Substitutions in an antibody against a phage head-tail connector protein

A phenylalanine on a target helix stands out at this site, lying in a hydrophobic patch bordered by charged residues. The target is a phage gp6-like head-tail connector protein from Bacillota, possibly a single domain of it, and the binder is an antibody Fv. Every structure and binding effect here is inferred by computation, not observed.

Target sequence: MSSADVLVECKRGMDIPDDNTEFDGVLSQKIMIVKAFARGAGVSDAMLADDLGIGMIVLGVSDLWNQESGEVKFSSAFQLFLNQLAIRSRG

Starting antibody: VH: QVQLQQSGPELVKPGASVKMSCKASGYTSTVYGIGWVKQRTGQGLEWIGEIFPHYGLSYYNEKFKDKATLTADKSSNTAYMQLSSLTSEDSAVYFCAREDFGTRFALGYWGQGTTVTVSS VL: DIELTQSPASLSASVGETVTITCRASGNLYGYLAWYQQKQGKSPQLLVYKASNLLDGVPSRFSGSGSGTQYSLKINSLQPEDFGSYYCQHEGYSGPPTFGGGTKLEIK

Predicted structure:
């Protein structure tokens, strides 16, 4: 899946219209952070592009959305997806 | 407009199983979770678990892991919960609810509830 | 798992009064706490998420606050439609997102 597909899914999850580009920069930055975190946890580039990988990135961006001044913490839902992707990346 | 429509009330015998449904509409994203919440008459709320219907992934409260099974049919946008080995402790109203982005496990949209009555 | 202790368990107040309901957590929630209102025979409704963010359409007389392990819901100028039960819920950083035991608010 392309980076445009991930960005659109992030906007839809946050009830931002597809053609509203106001938050694209901030969302793209958070997408990069989540991808870097997942790579460090053993998720392959192939699995990041998978449908499940896009779901994980959207969840991770959601977790980061309101943490501008706080610690970076990921939810149990994000961990569920991350663990599945890490397992599949080793297979 | 997001709506969650739950299946109707169930009267069942101890030891049986029951399967209830939660049909979602008005969503624009494929990345959403449907949470399930138990409330016995006059009691508080208990979180049972959640399912991400598009992905078929579930996360359970350990207390309910052997009682509840969450499934989904993404072609009909319907989540299901099956309760097994029913006892009187399972008599309750069961809600489905949608988790929103930015609120994580906060439940912004609720179904109307499904009443399960377990009687001998 | 995180345990949430709500107090008081029940509360009676008059229209126009200001009331405060508290939720204490067994561990740090980092502000990830939600509040719900449930009227008799109805589904719960989300009022506040992430401690202090008021959901659109909720009257401004409701406010949430707190951090760490201590959180509060305040209702200014109580109205007749505010009676019901109130629940806190932590937003899922460490295990299941459990609910507090609830507070029943009765209007005198």
């Amino acid at each position: 899946m392309s980076s445009a597909d991930v960005l659109v899914e992030c906007k839809r999850g946050m009830d931002i219209p597809d053609d509203n580009t106001e938050f694209d920069g901030v969302l793209s930055q958070k997408i990069m952070i989540v991808k870097a975190f997942a790579r460090g946890a053993g998720v392959s580039d192939a699995m990041l592009a998978d449908d499940l990988g896009i779901g994980m990135i959207v969840l991770g961006v959601s977790d980061l959305w309101n943490q501008e001044s706080g610690e970076v913490k990921f939810s149990s839902a994000f961990q569920l997806f991350l663990n599945q992707l890490a397992i599949r990346s080793r297979g | 407009q997001v709506q969650l429509q739950q299946s109707g009330p169930e009267l069942v015998k101890p030891g049986a199983s029951v399967k209830m449904s939660c049909k979602a509409s008005g969503y624009t994203s494929t990345v959403y979770g449907i949470g399930w919440v138990k409330q016995r008459t006059g009691q508080g709320l208990e979180w049972i678990g959640e399912i991400f219907p598009h992905y078929g992934l579930s996360y359970y409260n350990e207390k309910f892991k052997d009682k509840a099974t969450l499934t989904a049919d993404k072609s009909s946008n319907t989540a299901y919960m099956q309760l097994s080995s029913l006892t009187s402790e399972d008599s309750a109203v069961y809600f489905c609810a949608r988790e929103d982005f930015g609120t994580r496990f906060a439940l912004g949209y609720w179904g109307q509830g499904t009443t399960v009555t377990v009687s001998s | 798992d995180i345990e949430l202790t709500q107090s008081p368990a029940s509360l009676s107040a008059s229209v126009g009064e200001t009331v405060t309901i508290t939720c204490r957590a067994s561990g740090n929630l980092y502000g990830y706490l939600a509040w719900y209102q449930q009227k008799q025979g109805k589904s719960p409704q989300l009022l506040v998420y992430k401690a202090s963010n008021l959901l659109d359409g909720v009257p401004s007389r409701f406010s949430g606050s707190g951090s760490g392990t201590q959180y509060s819901l305040k209702i200014n100028s109580l109205q007749p439609e505010d009676f019901g039960s109130y629940y806190c819920q932590h937003e899922g950083y460490s295990g299941p997102p459990t609910f507090g035991g609830g507070t029943k608010l009765e209007i005198k």

Antibody residues are marked HC (heavy chain) or LC (light chain) and numbered sequentially along each chain; unmarked residues are the target's. That phenylalanine, Phe81, initially meets HC Phe52, HC Tyr55 and HC Leu57. Each mutant is built from and compared with the template, the best design so far, which stays unless a replacement is stated.

1. What follows from HC tyrosine 55 to asparagine and HC leucine 57 to tryptophan (CDR-H2), with LC tyrosine 30 to phenylalanine (CDR-L1)? Result: The calculation strongly disfavors this mutant. No reliable complex emerges. HC Tyr55 covered Asp51, Leu52, Gly55 and Phe81, HC Leu57 met Leu80, Phe81 and Gln84, and LC Tyr30 lay against Lys73. Shrinking one side chain while enlarging its neighbor may spoil the hydrophobic fit.

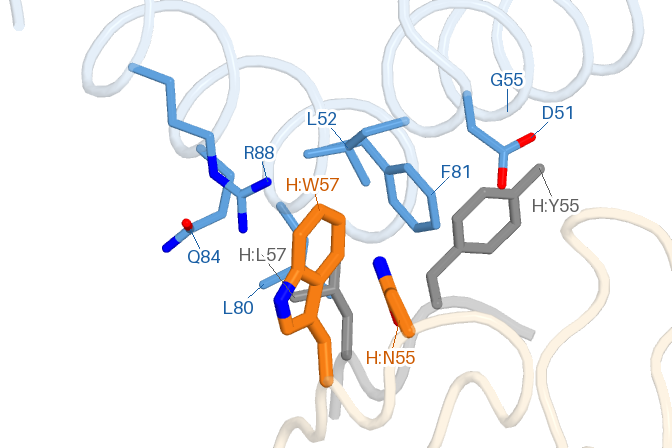
HC tyrosine 55 to asparagine and HC leucine 57 to tryptophan, overlaid on the template pose near Leu52 and Phe81, with old side chains gray, new ones orange and target residues blue. The close-ups each come from a single predicted structure, whose polar contacts are dashed; the discussion ignores those that don't recur across predictions.

2. How do HC aspartate 100 to histidine (CDR-H3) and LC tyrosine 93 to phenylalanine (CDR-L3) fare? Result: Predicted binding is weaker. LC Phe93 stays against Lys73 and Phe74 but, lacking the hydroxyl, loses the hydrogen bond to Gln67. Neither residue at HC 100 makes steady contact. HC His54 also loses its bond to Asp51, so the cause may be distributed.

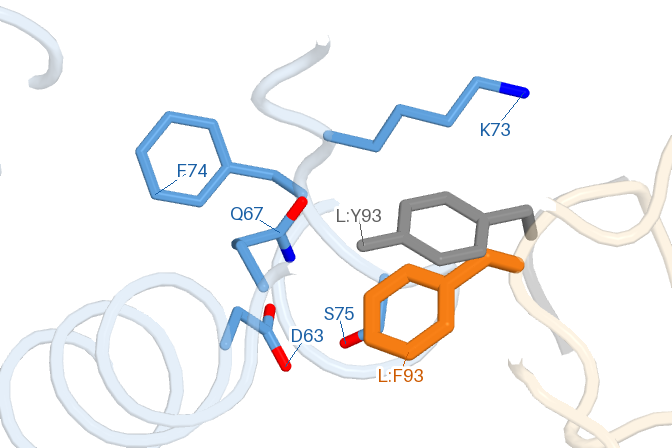
LC tyrosine 93 to phenylalanine, with Gln67, Lys73 and Phe74.

3. What about HC phenylalanine 101 to tyrosine and HC arginine 104 to threonine (CDR-H3), with LC tyrosine 93 to phenylalanine? Result: Predicted affinity is far lower. The docking becomes uncertain. HC Phe101 rested on Gly13, Val58 and Leu59, while HC Arg104 formed a salt bridge with Asp63. Threonine cannot supply that charge, a plausible cost, though no substitution is isolated.

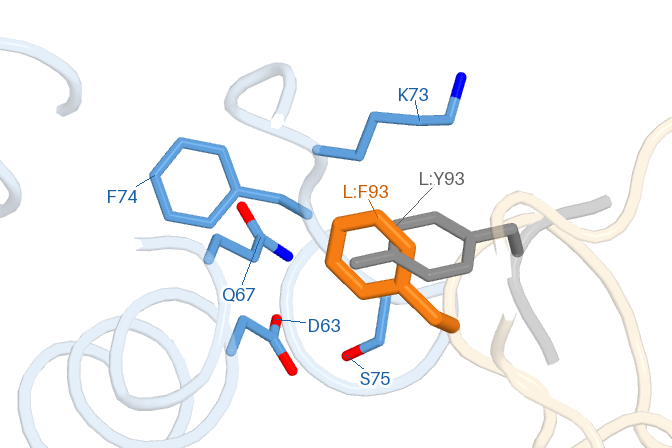
LC tyrosine 93 to phenylalanine, overlaid on the template pose near Gln67 and Lys73.

4. What comes of HC phenylalanine 101 to leucine and HC phenylalanine 105 to tyrosine, both in CDR-H3? Result: This mutant is predicted to bind better and becomes the template. HC Leu101 keeps Gly13 and Leu59, gives up Val58, and hydrogen-bonds through its backbone to Ser62. HC Tyr105 retains Ser75 and Ala77, adding a bond to the Ala77 backbone. These gains may outweigh the lost bond from LC Tyr32 to Gln67.

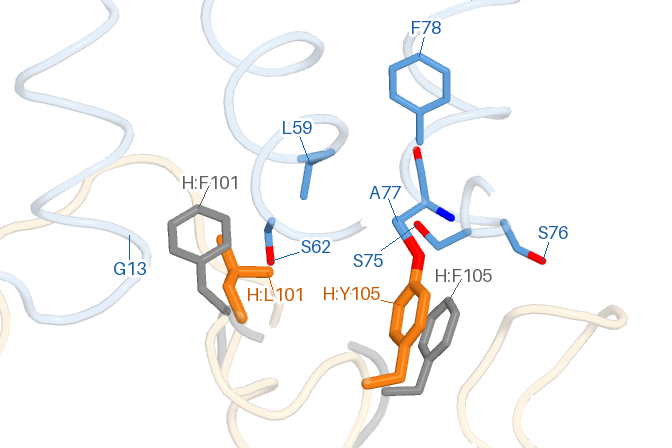
HC phenylalanine 101 to leucine and HC phenylalanine 105 to tyrosine, with Leu59, Ser62 and Ala77.

5. How does the calculation treat HC serine 58 to tyrosine (CDR-H2) with HC tyrosine 105 to leucine? Result: Predicted binding is about the same. Either residue at HC 58 only grazes Leu80. HC Leu105 lets go of Ser75 and Ala77 without evident cost, suggesting those contacts are dispensable.

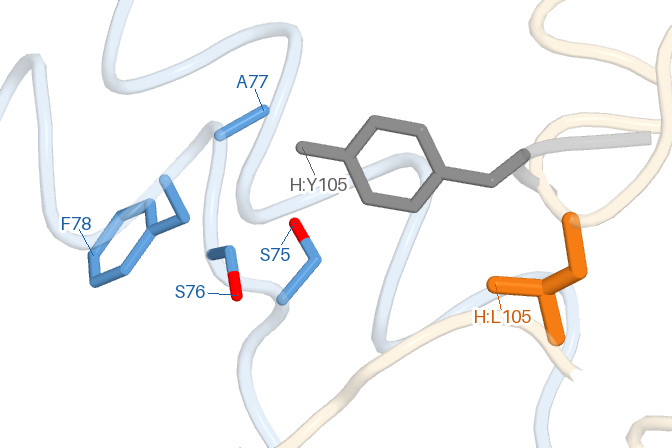
HC tyrosine 105 to leucine, with Ser75 and Ala77.

6. What do LC glycine 92 to aspartate and LC tyrosine 93 to aspartate do in CDR-L3? Result: The pair is predicted to bind more weakly. LC Asp93 gains a salt bridge with Lys73 but loses the hydrogen bond that tyrosine makes to Asp63 in this template. LC Asp92 drops glycine's backbone bonds to Ser76, perhaps because a side chain hinders close approach.

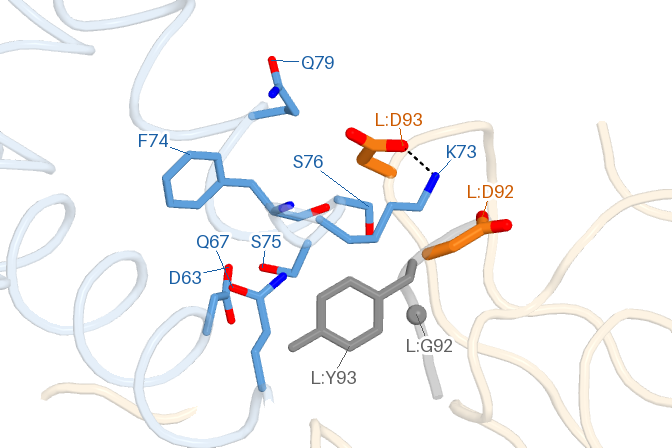
LC glycine 92 and LC tyrosine 93 to aspartate, with Asp63, Lys73 and Ser76.

7. What follows from HC threonine 30 to arginine (CDR-H1) and HC phenylalanine 52 to methionine (CDR-H2)? Result: Predicted binding is much weaker. The model finds no dependable placement. HC Thr30 hydrogen-bonded to Glu9, and HC Phe52 lay against Leu59, Ala77 and Phe81. Flexible methionine may replace that rigid ring poorly.

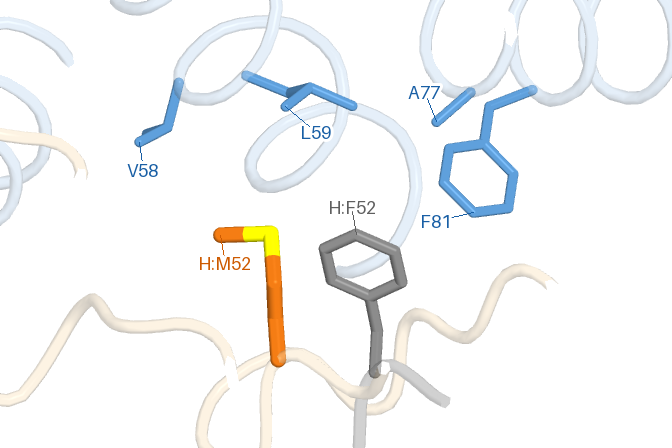
HC phenylalanine 52 to methionine, with Leu59, Ala77 and Phe81.

8. How do HC tyrosine 55 to lysine and HC leucine 57 to arginine fare? Result: They are heavily disfavored by the calculation. No trustworthy binding geometry remains. Both original residues covered Leu52 and Phe81, where burying positive charges is probably costly despite nearby Asp51.

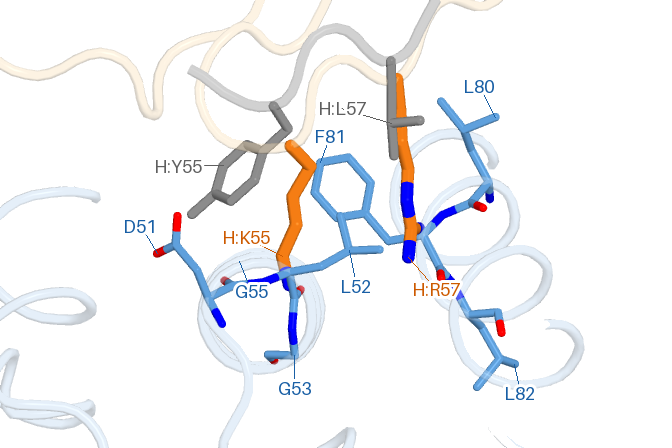
HC tyrosine 55 to lysine and HC leucine 57 to arginine, overlaid on the template pose near Leu52 and Phe81.

9. What about HC proline 53 to isoleucine (CDR-H2), HC leucine 101 to tyrosine and HC tyrosine 105 to phenylalanine? Result: Predicted affinity is lower. HC Tyr101 keeps Gly13 but loses Leu59 and the Ser62 bond, suggesting a poorer fit. HC Phe105 makes no steady contact. Neither residue at HC 53 does either, though removing proline could alter the loop.

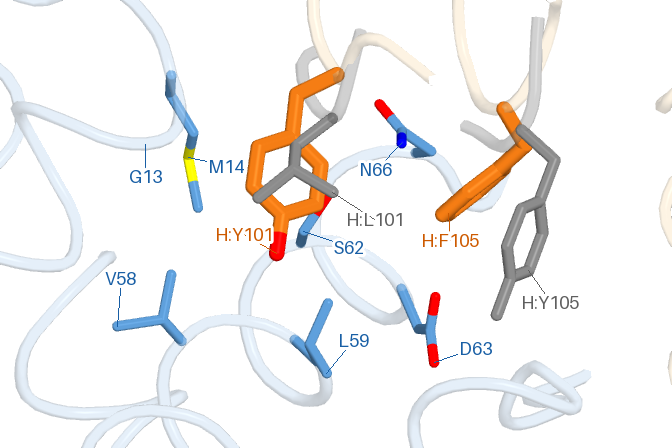
HC leucine 101 to tyrosine and HC tyrosine 105 to phenylalanine, with Gly13, Leu59 and Ser62.

10. What comes of HC aspartate 100 to histidine with HC glycine 102 to lysine in CDR-H3? Result: The calculation favors this mutant, making it the template. In the preceding template, HC Asp100 sits near the like-charged Asp15; histidine rests against that residue, probably relieving repulsion. HC Lys102, like the glycine, only brushes Gly13 and Asn66, and also skims Met14.

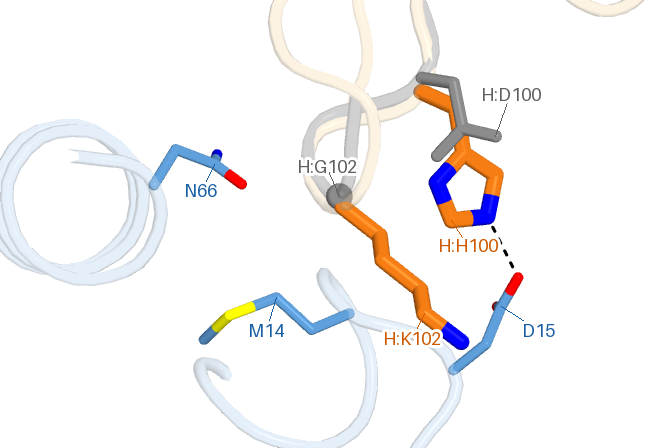
HC aspartate 100 to histidine and HC glycine 102 to lysine, with Met14, Asp15 and Asn66.

11. What do HC tyrosine 55 to phenylalanine, HC leucine 57 to valine and LC glycine 92 to glutamate do? Result: This mutant is predicted to bind worse. HC Phe55 preserves tyrosine's contacts, but shorter HC Val57 keeps only Phe81, losing Leu52, Leu80 and Gln84, a likely cost. LC 92 remains marginal near Ser76, while LC Tyr93 loses Asp63.

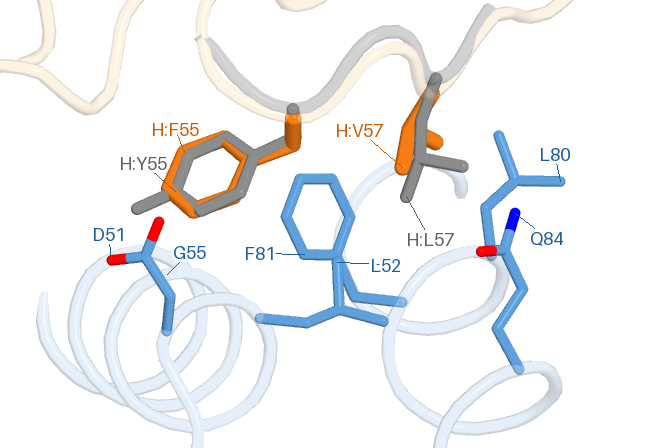
HC tyrosine 55 to phenylalanine and HC leucine 57 to valine, with Leu52, Leu80 and Phe81.

12. How do HC tyrosine 59 to methionine (CDR-H2), HC lysine 102 to arginine and LC serine 94 to arginine (CDR-L3) fare? Result: Predicted affinity is essentially unchanged. HC Met59 keeps Ser76 and trades Leu80 for Ala77. Both arginines, like their predecessors, hardly reach the target, which may explain the tolerance.

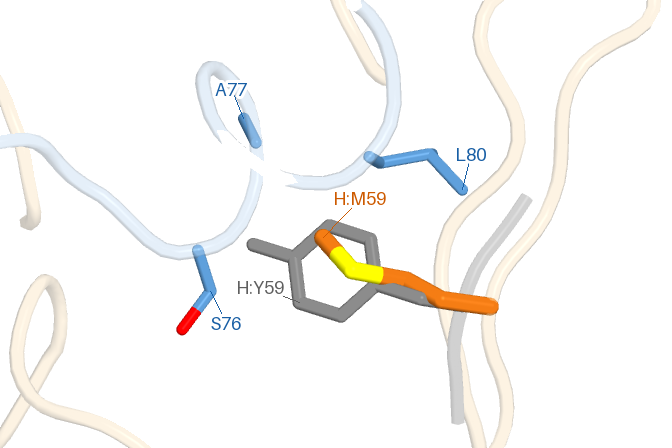
HC tyrosine 59 to methionine, with Ser76, Ala77 and Leu80.

13. What follows from HC serine 58 to lysine and LC tyrosine 30 to serine? Result: The calculation disfavors the pair. HC 58 still only grazes Leu80, and HC Tyr59 loses that residue. Small, neutral LC Ser30 largely abandons Lys73, offering no opposite charge to compensate for the missing ring.

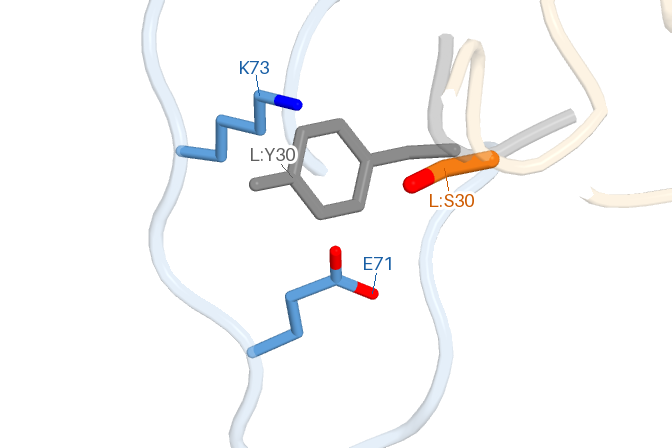
LC tyrosine 30 to serine, with Glu71 and Lys73.

14. What about HC threonine 30 to arginine with HC glycine 108 to leucine (CDR-H3)? Result: Predicted binding is stronger, and this mutant becomes the template. Where threonine only brushes Glu9, longer HC Arg30 forms salt bridges with Glu9 and Asp51. HC 108 has no steady contact before or after. Arginine probably supplies the gain, which points to HC Met52 as the liability in mutant 7.

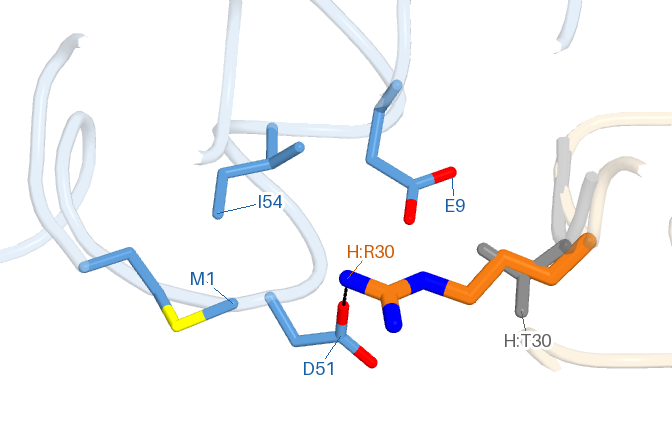
HC threonine 30 to arginine, with Glu9 and Asp51.

15. What comes of LC tyrosine 30 to aspartate, LC tyrosine 93 to phenylalanine and LC proline 97 to leucine (CDR-L3)? Result: This mutant is predicted to bind more tightly and replaces the template. LC Asp30 turns ring contact with Lys73 into a salt bridge. LC Phe93 keeps Lys73, trades Phe74 for Gln67, and bonds through its backbone to Gln79. LC 97 stays without steady contact. Since LC Phe93 also appears in disfavored mutants, its value may depend on context.

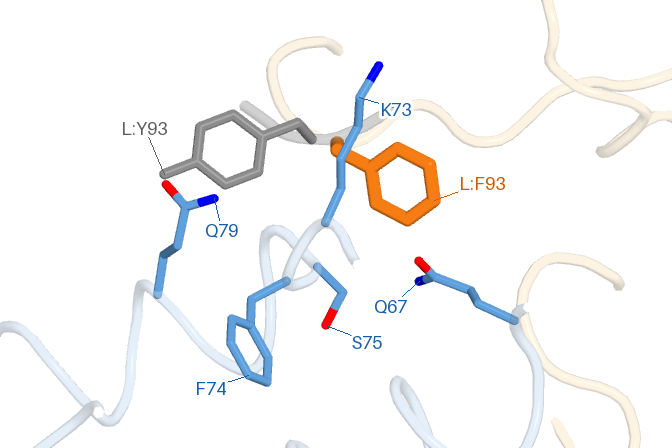
LC tyrosine 93 to phenylalanine, with Gln67, Lys73 and Gln79.

Mutant 15 is the best overall, with a confidently modelled interface and far stronger predicted binding than the start. It carries the substitutions of mutants 4, 10, 14 and 15.

Final antibody: VH: QVQLQQSGPELVKPGASVKMSCKASGYTSRVYGIGWVKQRTGQGLEWIGEIFPHYGLSYYNEKFKDKATLTADKSSNTAYMQLSSLTSEDSAVYFCAREHLKTRYALLYWGQGTTVTVSS VL: DIELTQSPASLSASVGETVTITCRASGNLDGYLAWYQQKQGKSPQLLVYKASNLLDGVPSRFSGSGSGTQYSLKINSLQPEDFGSYYCQHEGFSGPLTFGGGTKLEIK

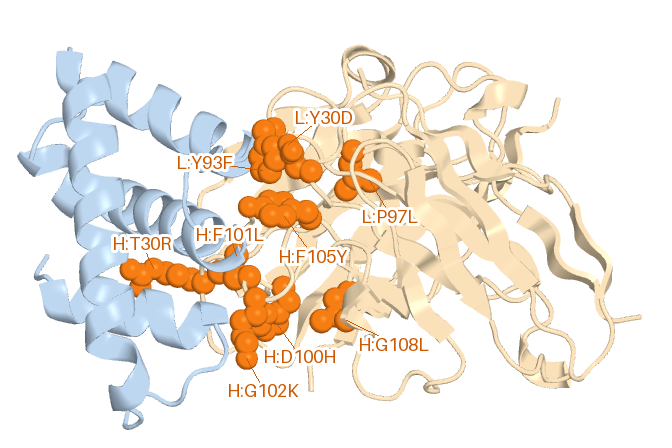
The final complex, with the target pale blue, the antibody pale orange and side chains that differ from the start as orange spheres.

The predictions favor a hydrophobic center: aromatic rings at HC 52 and HC 55 and leucine at HC 57 around Phe81, with leucine at HC 101 by Gly13 and Ser62. Around it they favor complementary charges: HC Arg30 for Glu9 and Asp51, HC Arg104 for Asp63, and LC Asp30 for Lys73, plus histidine instead of aspartate at HC 100 beside Asp15. They disfavor charged or shortened side chains over Phe81, tyrosine at HC 101, and acids at LC 92. Because substitutions always come in groups, each single-position preference remains an inference.